Q: The target is a tail terminator protein: MSYTTDIVEGLAELLDEQGLGTYGPPDEPYPSDGTAIVIGFMPAAPDPVICLTPYPVEDTGGTDAITAVQVRMRAGRDPRKVYALADAVLSLLHGREHFRLRGVPVALMWRQSEAQLGLDSTGRMEMSANYYARTTRPGPNAYE

The starting design is an antibody Fv: VH: EVTLKESGPALVKPTQTLTLTCTFSGFSLSTSGNIVGWIRQPPGKALEWLANIWDNDAKVYNPSLKNRLTISKDTSKNQVVLTMTNMDPVDTATYYCARYRMGKDAVWGQGTMVTVSS VL: DIQMTQSPSSLSASVGDRVTITCLASEDIYRVLAWYQQKPGKAPKLLIYAASILESGVPSRFSGSGSGTDYTLTISSLQPEDFATYYCQQLWGDSWTFGGGTKVEIK

Folding the sequences together gives this model.
Amino acid sequence: MSYTTDIVEGLAELLDEQGLGTYGPPDEPYPSDGTAIVIGFMPAAPDPVICLTPYPVEDTGGTDAITAVQVRMRAGRDPRKVYALADAVLSLLHGREHFRLRGVPVALMWRQSEAQLGLDSTGRMEMSANYYARTTRPGPNAYE
Amino acid sequence: EVTLKESGPALVKPTQTLTLTCTFSGFSLSTSGNIVGWIRQPPGKALEWLANIWDNDAKVYNPSLKNRLTISKDTSKNQVVLTMTNMDPVDTATYYCARYRMGKDAVWGQGTMVTVSS
Amino acid sequence: DIQMTQSPSSLSASVGDRVTITCLASEDIYRVLAWYQQKPGKAPKLLIYAASILESGVPSRFSGSGSGTDYTLTISSLQPEDFATYYCQQLWGDSWTFGGGTKVEIK
């Protein structure tokens, strides 16, 4: 498993375990009454979605790293619902200490930024929040 | 409307440092999820990704070229700058900048041809 | 680093043919993949992003599919203006690597 995959899938699993949505096989339909948790790509349905996309932050050159994960959210045409979804994610992740994402130790996770992204092609409000994690990056390619 | 334009020298001598500027409009690199990247294409050859800079100022470089590349941004001027040291004739290529949105579209500049010869 | 193996490197086809181009990633890229069309002397033109979403103004005869490591660009009925070189690019990993390209030539 790559470091990036462990972080993103671990986060998807954590969100699922904590009741913020369902993370499942890509070939199975999402529950019609719940939030879908997906990686990399926003699906057309269901209306409520949490989409996780990693991107790098500057490495420290040792095993200690900061990794950013963008949490992109949608919850249908009522924008108050996506605001509530964003607040639920914040409550779970912001300030969370000393946990693991698929074996990657996370010392601290925090929301670095948030943005309203406007309406999608069907009038559903989208938001993003960038979560930073201070992690230990395993493997032989860790910077000194 | 998003637009990007590459500028810099058309001719560079071997061993010199190339500096390219991407000037853009229609978006801000300070907005979450915006990325500007540089790509090159030697004549008749495949596209080769060079470097990205993210809205959070993270920088990622092509590993085969990372010792020669530096990318930076000036969000107040809507510019991204790429420098490439120790230019060689094999670095002759068209250089493009592009804006990507995470999990979404991309918009490319028209490219600028850089020839490296003595 | 995620390697992209694009095949075929070239193909010959006639107007009206169905054309299929494949990109294989060395690991899962979660559909974070773009397809480009490039004509000689021109900048690449985005056709498809997120593996299957058509860019605005791209004809519906272009389609993208795939998941995991296997991705496909299909041109359902080749037109004279479609003779070009096609590239995939993965945008999941740290390095945003391109496939080697597929030149589509007139038969």

With each chain numbered sequentially, how does the design sit?

A: Heavy-chain Trp54, Asn56, Ala58, Val60 and Met102 gather around target strand residues Tyr55 and Pro56. Light-chain Trp92 lies against target Val8, Ile39 and Pro54, while light-chain Tyr30 reaches Glu9 on a target helix. All structures and outcomes here are computed predictions, untested by experiment.

Q: Heavy-chain Ala58 touches target Pro56 and Val57, and light-chain Ala50 touches target Phe41. Would Ala58→Met with Ala50→Trp be a gain or a loss?

A: A large predicted loss, with no reliable pose. These sites may lack room for so much bulk.

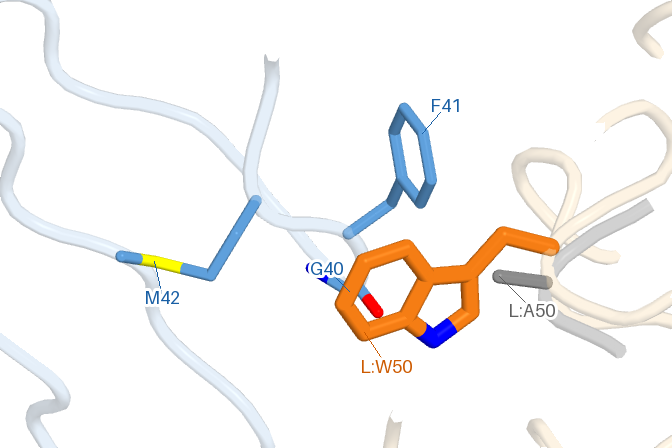
Light-chain Ala50→Trp overlaid on the earlier pose near target Gly40, Phe41 and Met42, with the old side chain gray, the new orange and the target blue. In every panel, a dashed line is a polar contact in that particular model; only those that persist from model to model count as bonds in the text.

Q: Light-chain Tyr30 hydrogen-bonds to target Glu9 and rests against it and Ile39. Does Tyr30→Phe with heavy-chain Ala58→Val make the binder less sticky?

A: Yes, it is predicted to be less sticky. Its placement is uncertain, and neither mutation can be blamed alone.

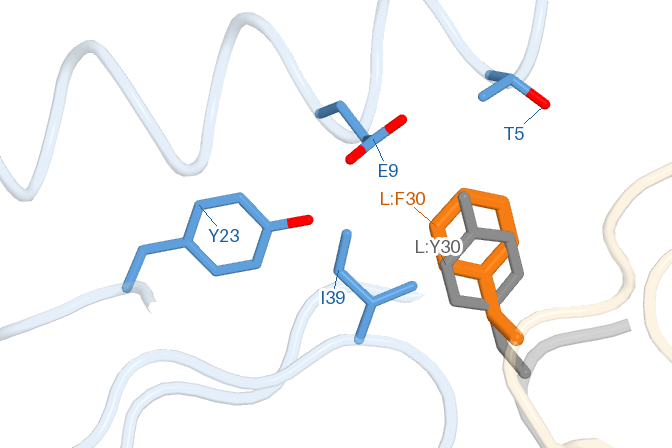
Light-chain Tyr30→Phe near target Thr5, Glu9 and Ile39.

Q: Heavy-chain Trp54 covers target Tyr55 and Pro56, and heavy-chain Met102 meets target Thr53, Tyr55 and Gln70. Does Trp54→Ile with Met102→Ile favour binding or disfavour it?

A: The model disfavours it and leaves the pose unresolved. Short, branched isoleucines probably replace a broad ring and a flexible chain poorly.

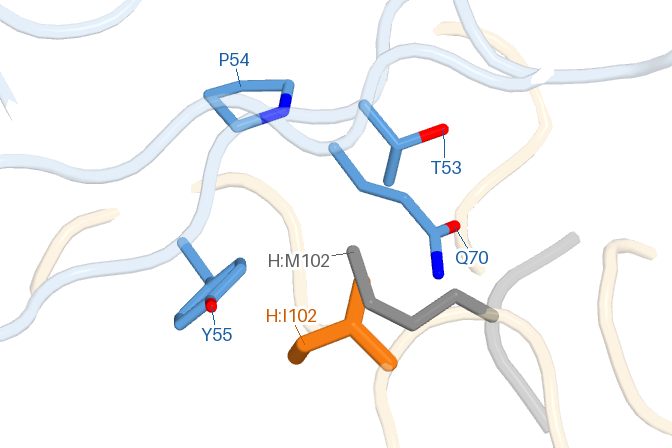
Heavy-chain Met102→Ile near target Thr53, Tyr55 and Gln70.

Q: Heavy-chain Ser32 hydrogen-bonds to target Gln70 and Asn130. Heavy-chain Asn56 bonds to target Tyr132 and touches Tyr55. Is Ser32→Leu with Asn56→Val a gain or a loss?

A: A large computed loss, without a trustworthy pose. Neither new side chain can form hydrogen bonds, which may explain it.

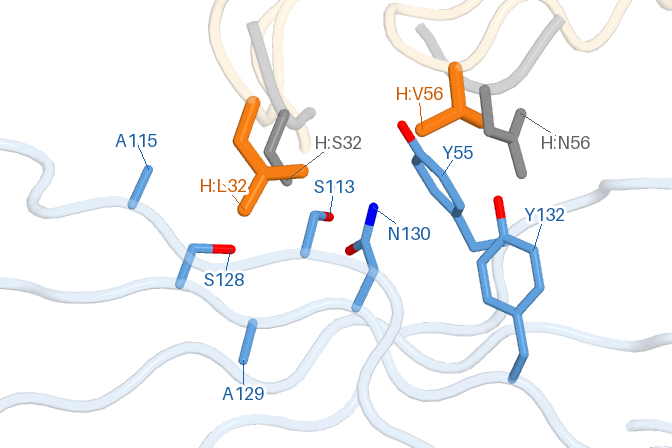
Heavy-chain Ser32→Leu and Asn56→Val near target Tyr55, Asn130 and Tyr132.

Q: Next to heavy-chain Met102, Gly103 grazes target Gly40. Is the Met102→Leu, Gly103→Ile variant less sticky?

A: Yes, far less by prediction, and no clear pose emerges. Branched side chains might crowd this loop or alter its turn.

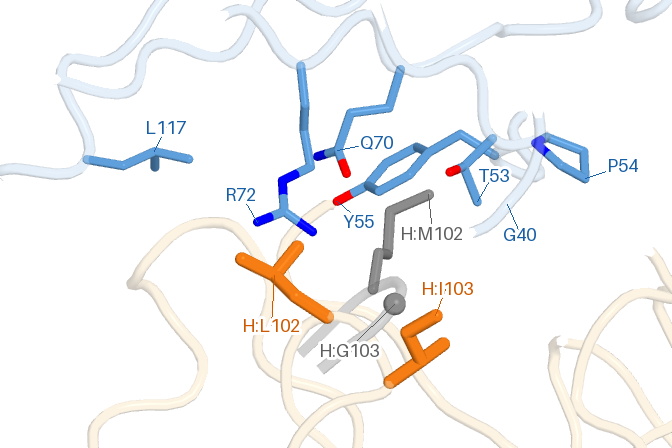
Heavy-chain Met102→Leu and Gly103→Ile near target Gly40, Tyr55 and Arg72.

Q: Light-chain Ile53 just brushes target Phe41. Does Ile53→Phe favour binding when paired with heavy-chain Asn56→His, at the bond to target Tyr132?

A: It strongly disfavours predicted binding. The contacts are uncertain, but histidine may not reproduce asparagine's bonding geometry.

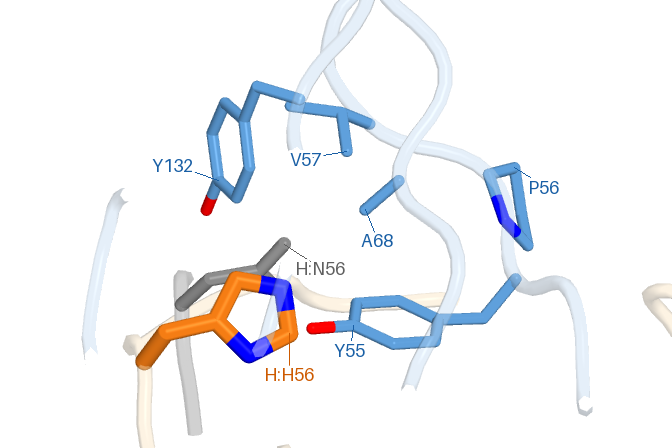
Heavy-chain Asn56→His near target Tyr55, Pro56 and Tyr132.

Q: Would heavy-chain Asn56→Trp and Gly103→Asn, beside target Tyr132 and Gly40 respectively, bring a gain or a loss?

A: A large modelled loss, with no settled placement. Tryptophan could be too big, or the loop could need glycine's flexibility.

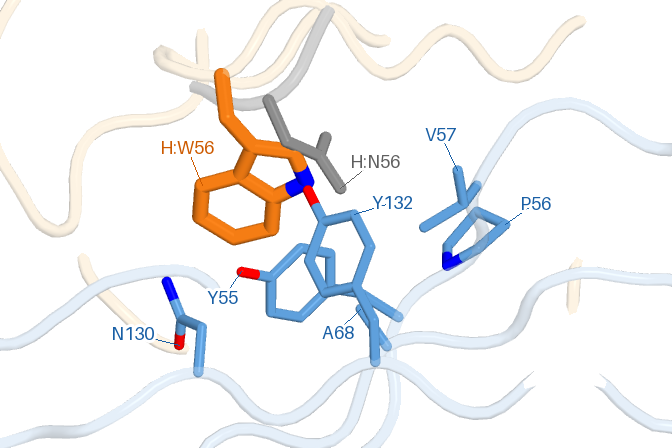
Heavy-chain Asn56→Trp overlaid on the earlier pose near target Tyr55 and Tyr132.

Q: Light-chain Val32 sits against target Gly40. Does Val32→Leu with heavy-chain Asn56→Asp weaken the grip?

A: Yes, the expected grip is much weaker and the pose unclear. Aspartate keeps asparagine's shape but trades its hydrogen-bond donor for a charge, while leucine may crowd the target loop.

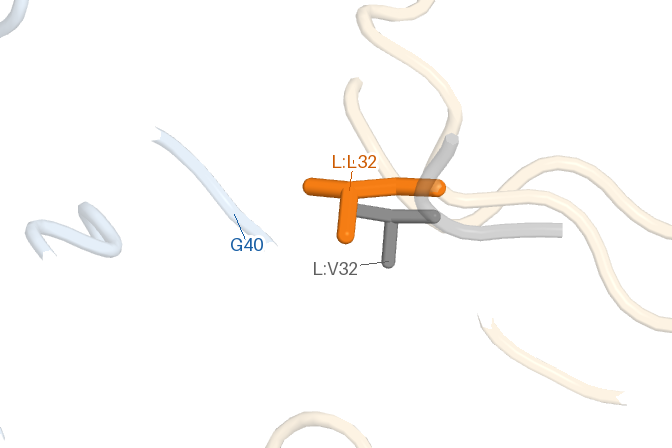
Light-chain Val32→Leu overlaid on the earlier pose near target Gly40.

Q: Heavy-chain Asp55 skims target Tyr55 and Asn130, and heavy-chain Val60 contacts target Pro56. Does Asp55→Ser with Val60→Tyr favour binding?

A: The prediction strongly disfavours it and offers no dependable structure. Tyrosine may overfill valine's place against the proline.

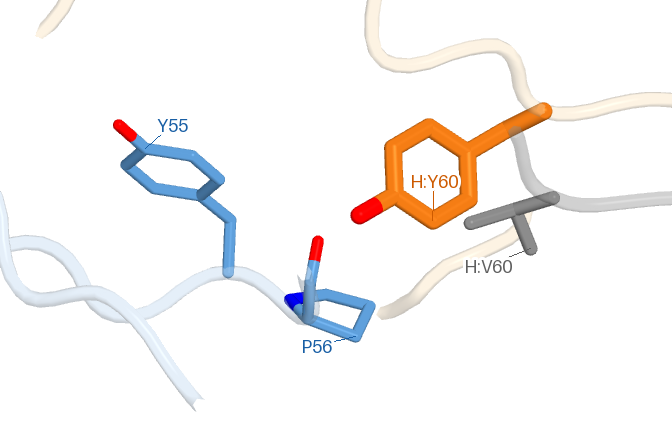
Heavy-chain Val60→Tyr near target Tyr55 and Pro56.

Q: Back at the contacts with target Tyr132 and Gly40, is heavy-chain Asn56→Met with light-chain Val32→Gln a gain or a loss?

A: A large predicted loss, again with uncertain placement, so the start remains the running best. Every pair replacing heavy-chain Asn56 fares badly, suggesting that its small amide matters, though none isolates it.

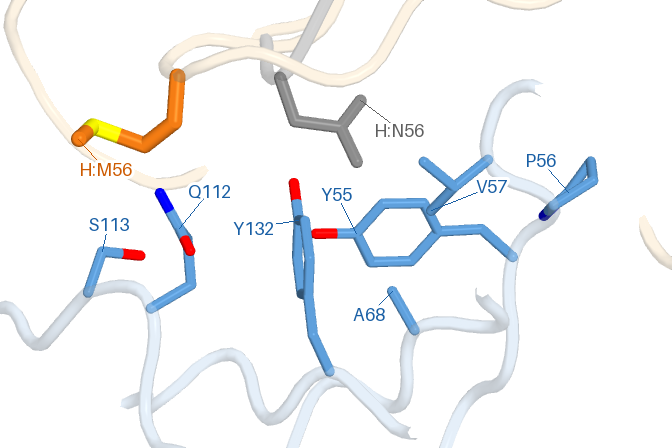
Heavy-chain Asn56→Met near target Tyr55, Val57 and Tyr132.

Q: Heavy-chain Ser32→Tyr changes the partner of target Gln70 and Asn130, and light-chain Tyr30→Phe that of target Glu9. Is this variant less sticky?

A: No, it is predicted to be stickier, and both mutations enter the running best. Heavy-chain Tyr32 lies against target Ser113, Ala115, Ser128 and Asn130, hydrogen-bonding to Ser128 and Asn130. Light-chain Phe30 loses its hydrogen bond but touches target Thr5, Glu9 and Ile39. The new tyrosine plausibly covers more strand surface while still offering a polar group. Since light-chain Phe30 also appears in a losing pair, its own effect is unclear.

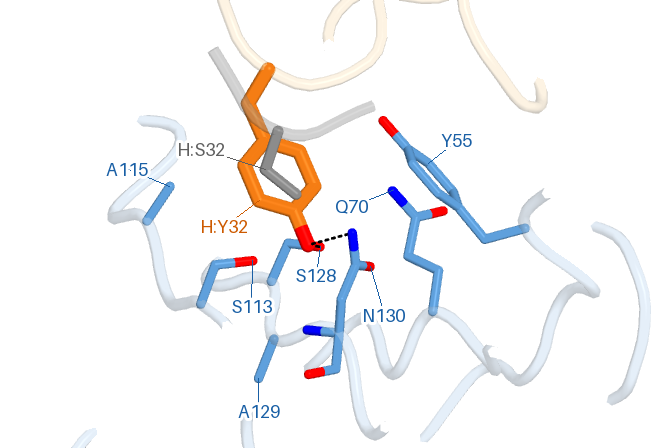
Heavy-chain Ser32→Tyr near target Ser113, Ala115, Ser128 and Asn130.

Q: Light-chain Phe30 and Trp92 both lean on target Ile39. Does Phe30→Val with Trp92→Val favour binding or disfavour it?

A: It heavily disfavours modelled binding, leaving no convincing pose. Valines are probably too small to cover the patch those rings share.

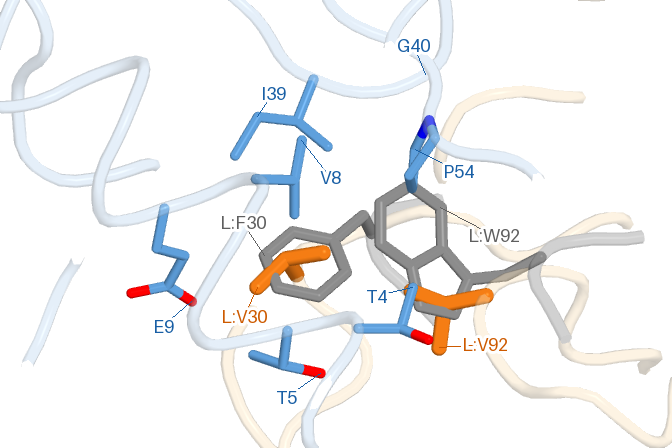
Light-chain Phe30→Val and Trp92→Val near target Val8, Glu9, Ile39 and Pro54.

Q: Would light-chain Trp92→Tyr alone, against target Val8, Ile39 and Pro54, be a gain or a loss?

A: A large computed loss, attributable this time to one mutation. There is no firm pose, but a smaller ring with a polar tip seems a poor match for that hydrophobic patch.

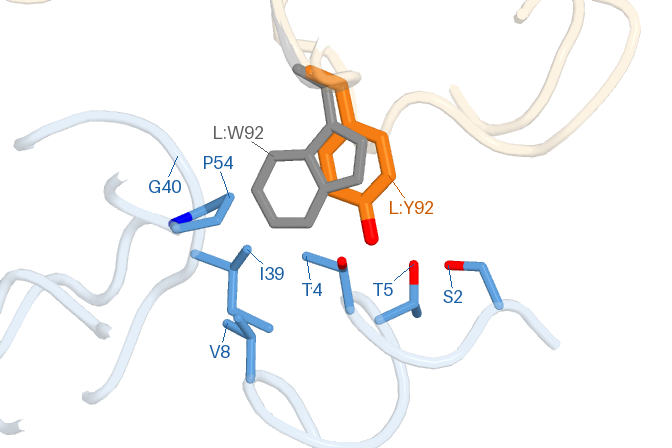
Light-chain Trp92→Tyr overlaid on the earlier pose near target Val8, Ile39 and Pro54.

Q: In the running best, heavy-chain Asp55 hydrogen-bonds to target Tyr55. Does Asp55→Trp make the binder less sticky?

A: No, predicted binding improves, and the mutation is kept. The tryptophan packs against target Tyr55, suggesting that ring contact is worth more here than the hydrogen bond. Shifts elsewhere may contribute: light-chain Trp92 gains a hydrogen bond to target Thr5, and light-chain Asp94 a salt bridge with target Arg137. Heavy-chain Tyr32, however, lets go of target Ala115.

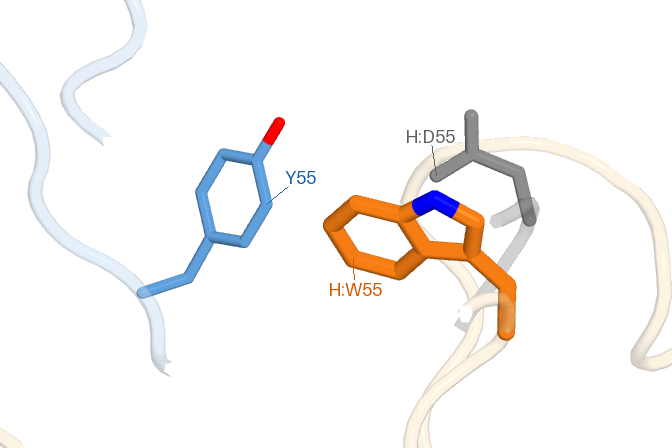
Heavy-chain Asp55→Trp beside target Tyr55.

Q: Heavy-chain Tyr32 now touches target Tyr55 and Asn130 and bonds to Gln70 and Asn130. Heavy-chain Ala58 rests on target Pro56. Does Tyr32→Asp with Ala58→Gly favour binding?

A: It does in the model, and this becomes the running best. Heavy-chain Asp32 hydrogen-bonds to target Gln70, Ser128 and Asn130, while heavy-chain Gly58 only grazes target Pro56 and Val57. Heavy-chain Asn56 regains contact with target Tyr55, and heavy-chain Met102 adds a backbone hydrogen bond to target Arg72. The carboxylate probably suits that cluster of donors, and glycine may let its loop settle, but their effects cannot be separated.

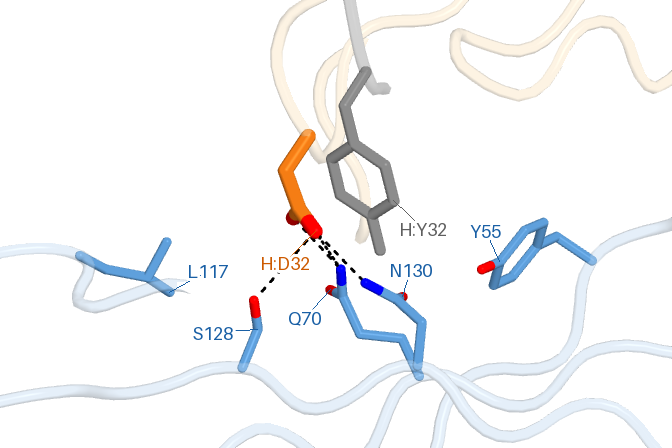
Heavy-chain Tyr32→Asp near target Gln70, Ser128 and Asn130.

Q: Light-chain Val32 now scarcely reaches target Gly40, while light-chain Trp92 holds its hydrophobic patch and target Thr5. Is Val32→Ser with Trp92→Leu a gain or a loss?

A: A predicted loss. Light-chain Ser32 picks up target Phe41, but light-chain Leu92 only brushes target Thr5 and Pro54. Losing tryptophan's packing and hydrogen bond likely outweighs the new contact.

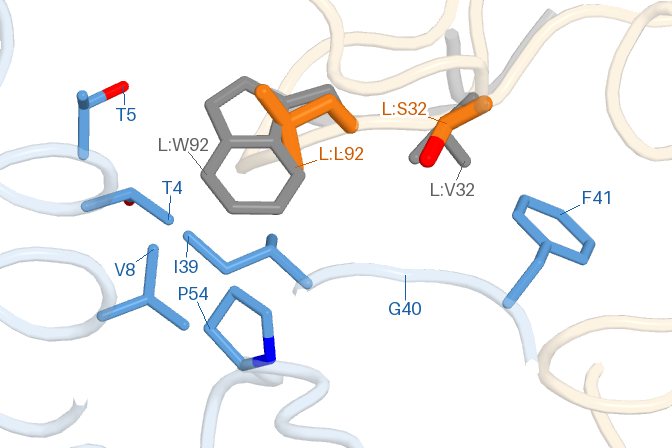
Light-chain Trp92→Leu and Val32→Ser near target Thr5, Phe41 and Pro54.

Q: With light-chain Trp92→Gln at that same patch, and heavy-chain Gly58→Leu beside target Pro56 and Val57, is the binder less sticky?

A: Yes, far less in the prediction, with no credible pose. Glutamine can donate a hydrogen bond but lacks the broad ring, and leucine may be too bulky for its site.

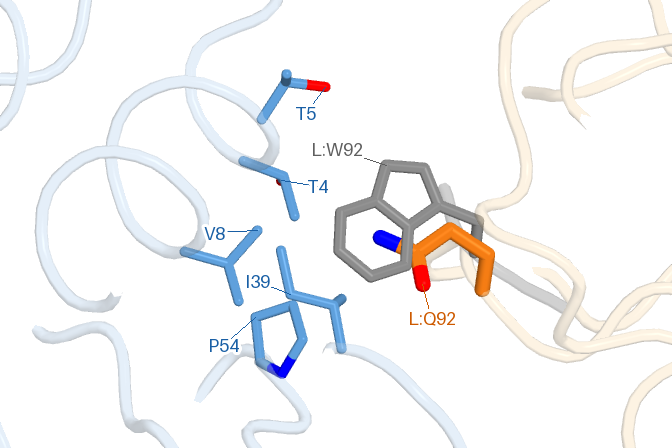
Light-chain Trp92→Gln near target Thr5, Val8, Ile39 and Pro54.

Q: Which design ranks highest overall?

A: The one carrying heavy-chain Ser32→Asp, Asp55→Trp and Ala58→Gly with light-chain Tyr30→Phe: VH: EVTLKESGPALVKPTQTLTLTCTFSGFSLSTDGNIVGWIRQPPGKALEWLANIWWNDGKVYNPSLKNRLTISKDTSKNQVVLTMTNMDPVDTATYYCARYRMGKDAVWGQGTMVTVSS VL: DIQMTQSPSSLSASVGDRVTITCLASEDIFRVLAWYQQKPGKAPKLLIYAASILESGVPSRFSGSGSGTDYTLTISSLQPEDFATYYCQQLWGDSWTFGGGTKVEIK

Its predicted binding is far better than the start's, with moderate confidence in the interface.

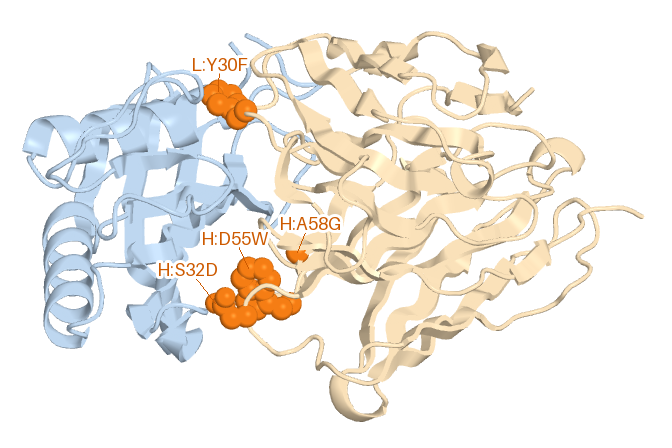
The final complex, with the target pale blue, the binder pale orange and side chains that differ from the start as orange spheres.

Q: What does this target want from a binder?

A: The predictions favour broad packing around target Tyr55 and Pro56, supplied by heavy-chain Trp54, Trp55, Val60 and Met102. Alongside, they favour compact polar groups: heavy-chain Asp32 for target Gln70, Ser128 and Asn130, and heavy-chain Asn56 for target Tyr132 and the Pro56 backbone. Light-chain Trp92 and Phe30 provide rings for the target helix and Ile39. Light-chain Arg31 and Ala50 meet target Phe41, and light-chain Asp94 pairs with target Arg137.

The clearest evidence supports tryptophan at light-chain 92 and heavy-chain 55. Less directly, the paired mutations argue against replacing heavy-chain Asn56, branching heavy-chain 102, or adding bulk at heavy-chain 58, 60 and 103 or light-chain 32 and 50.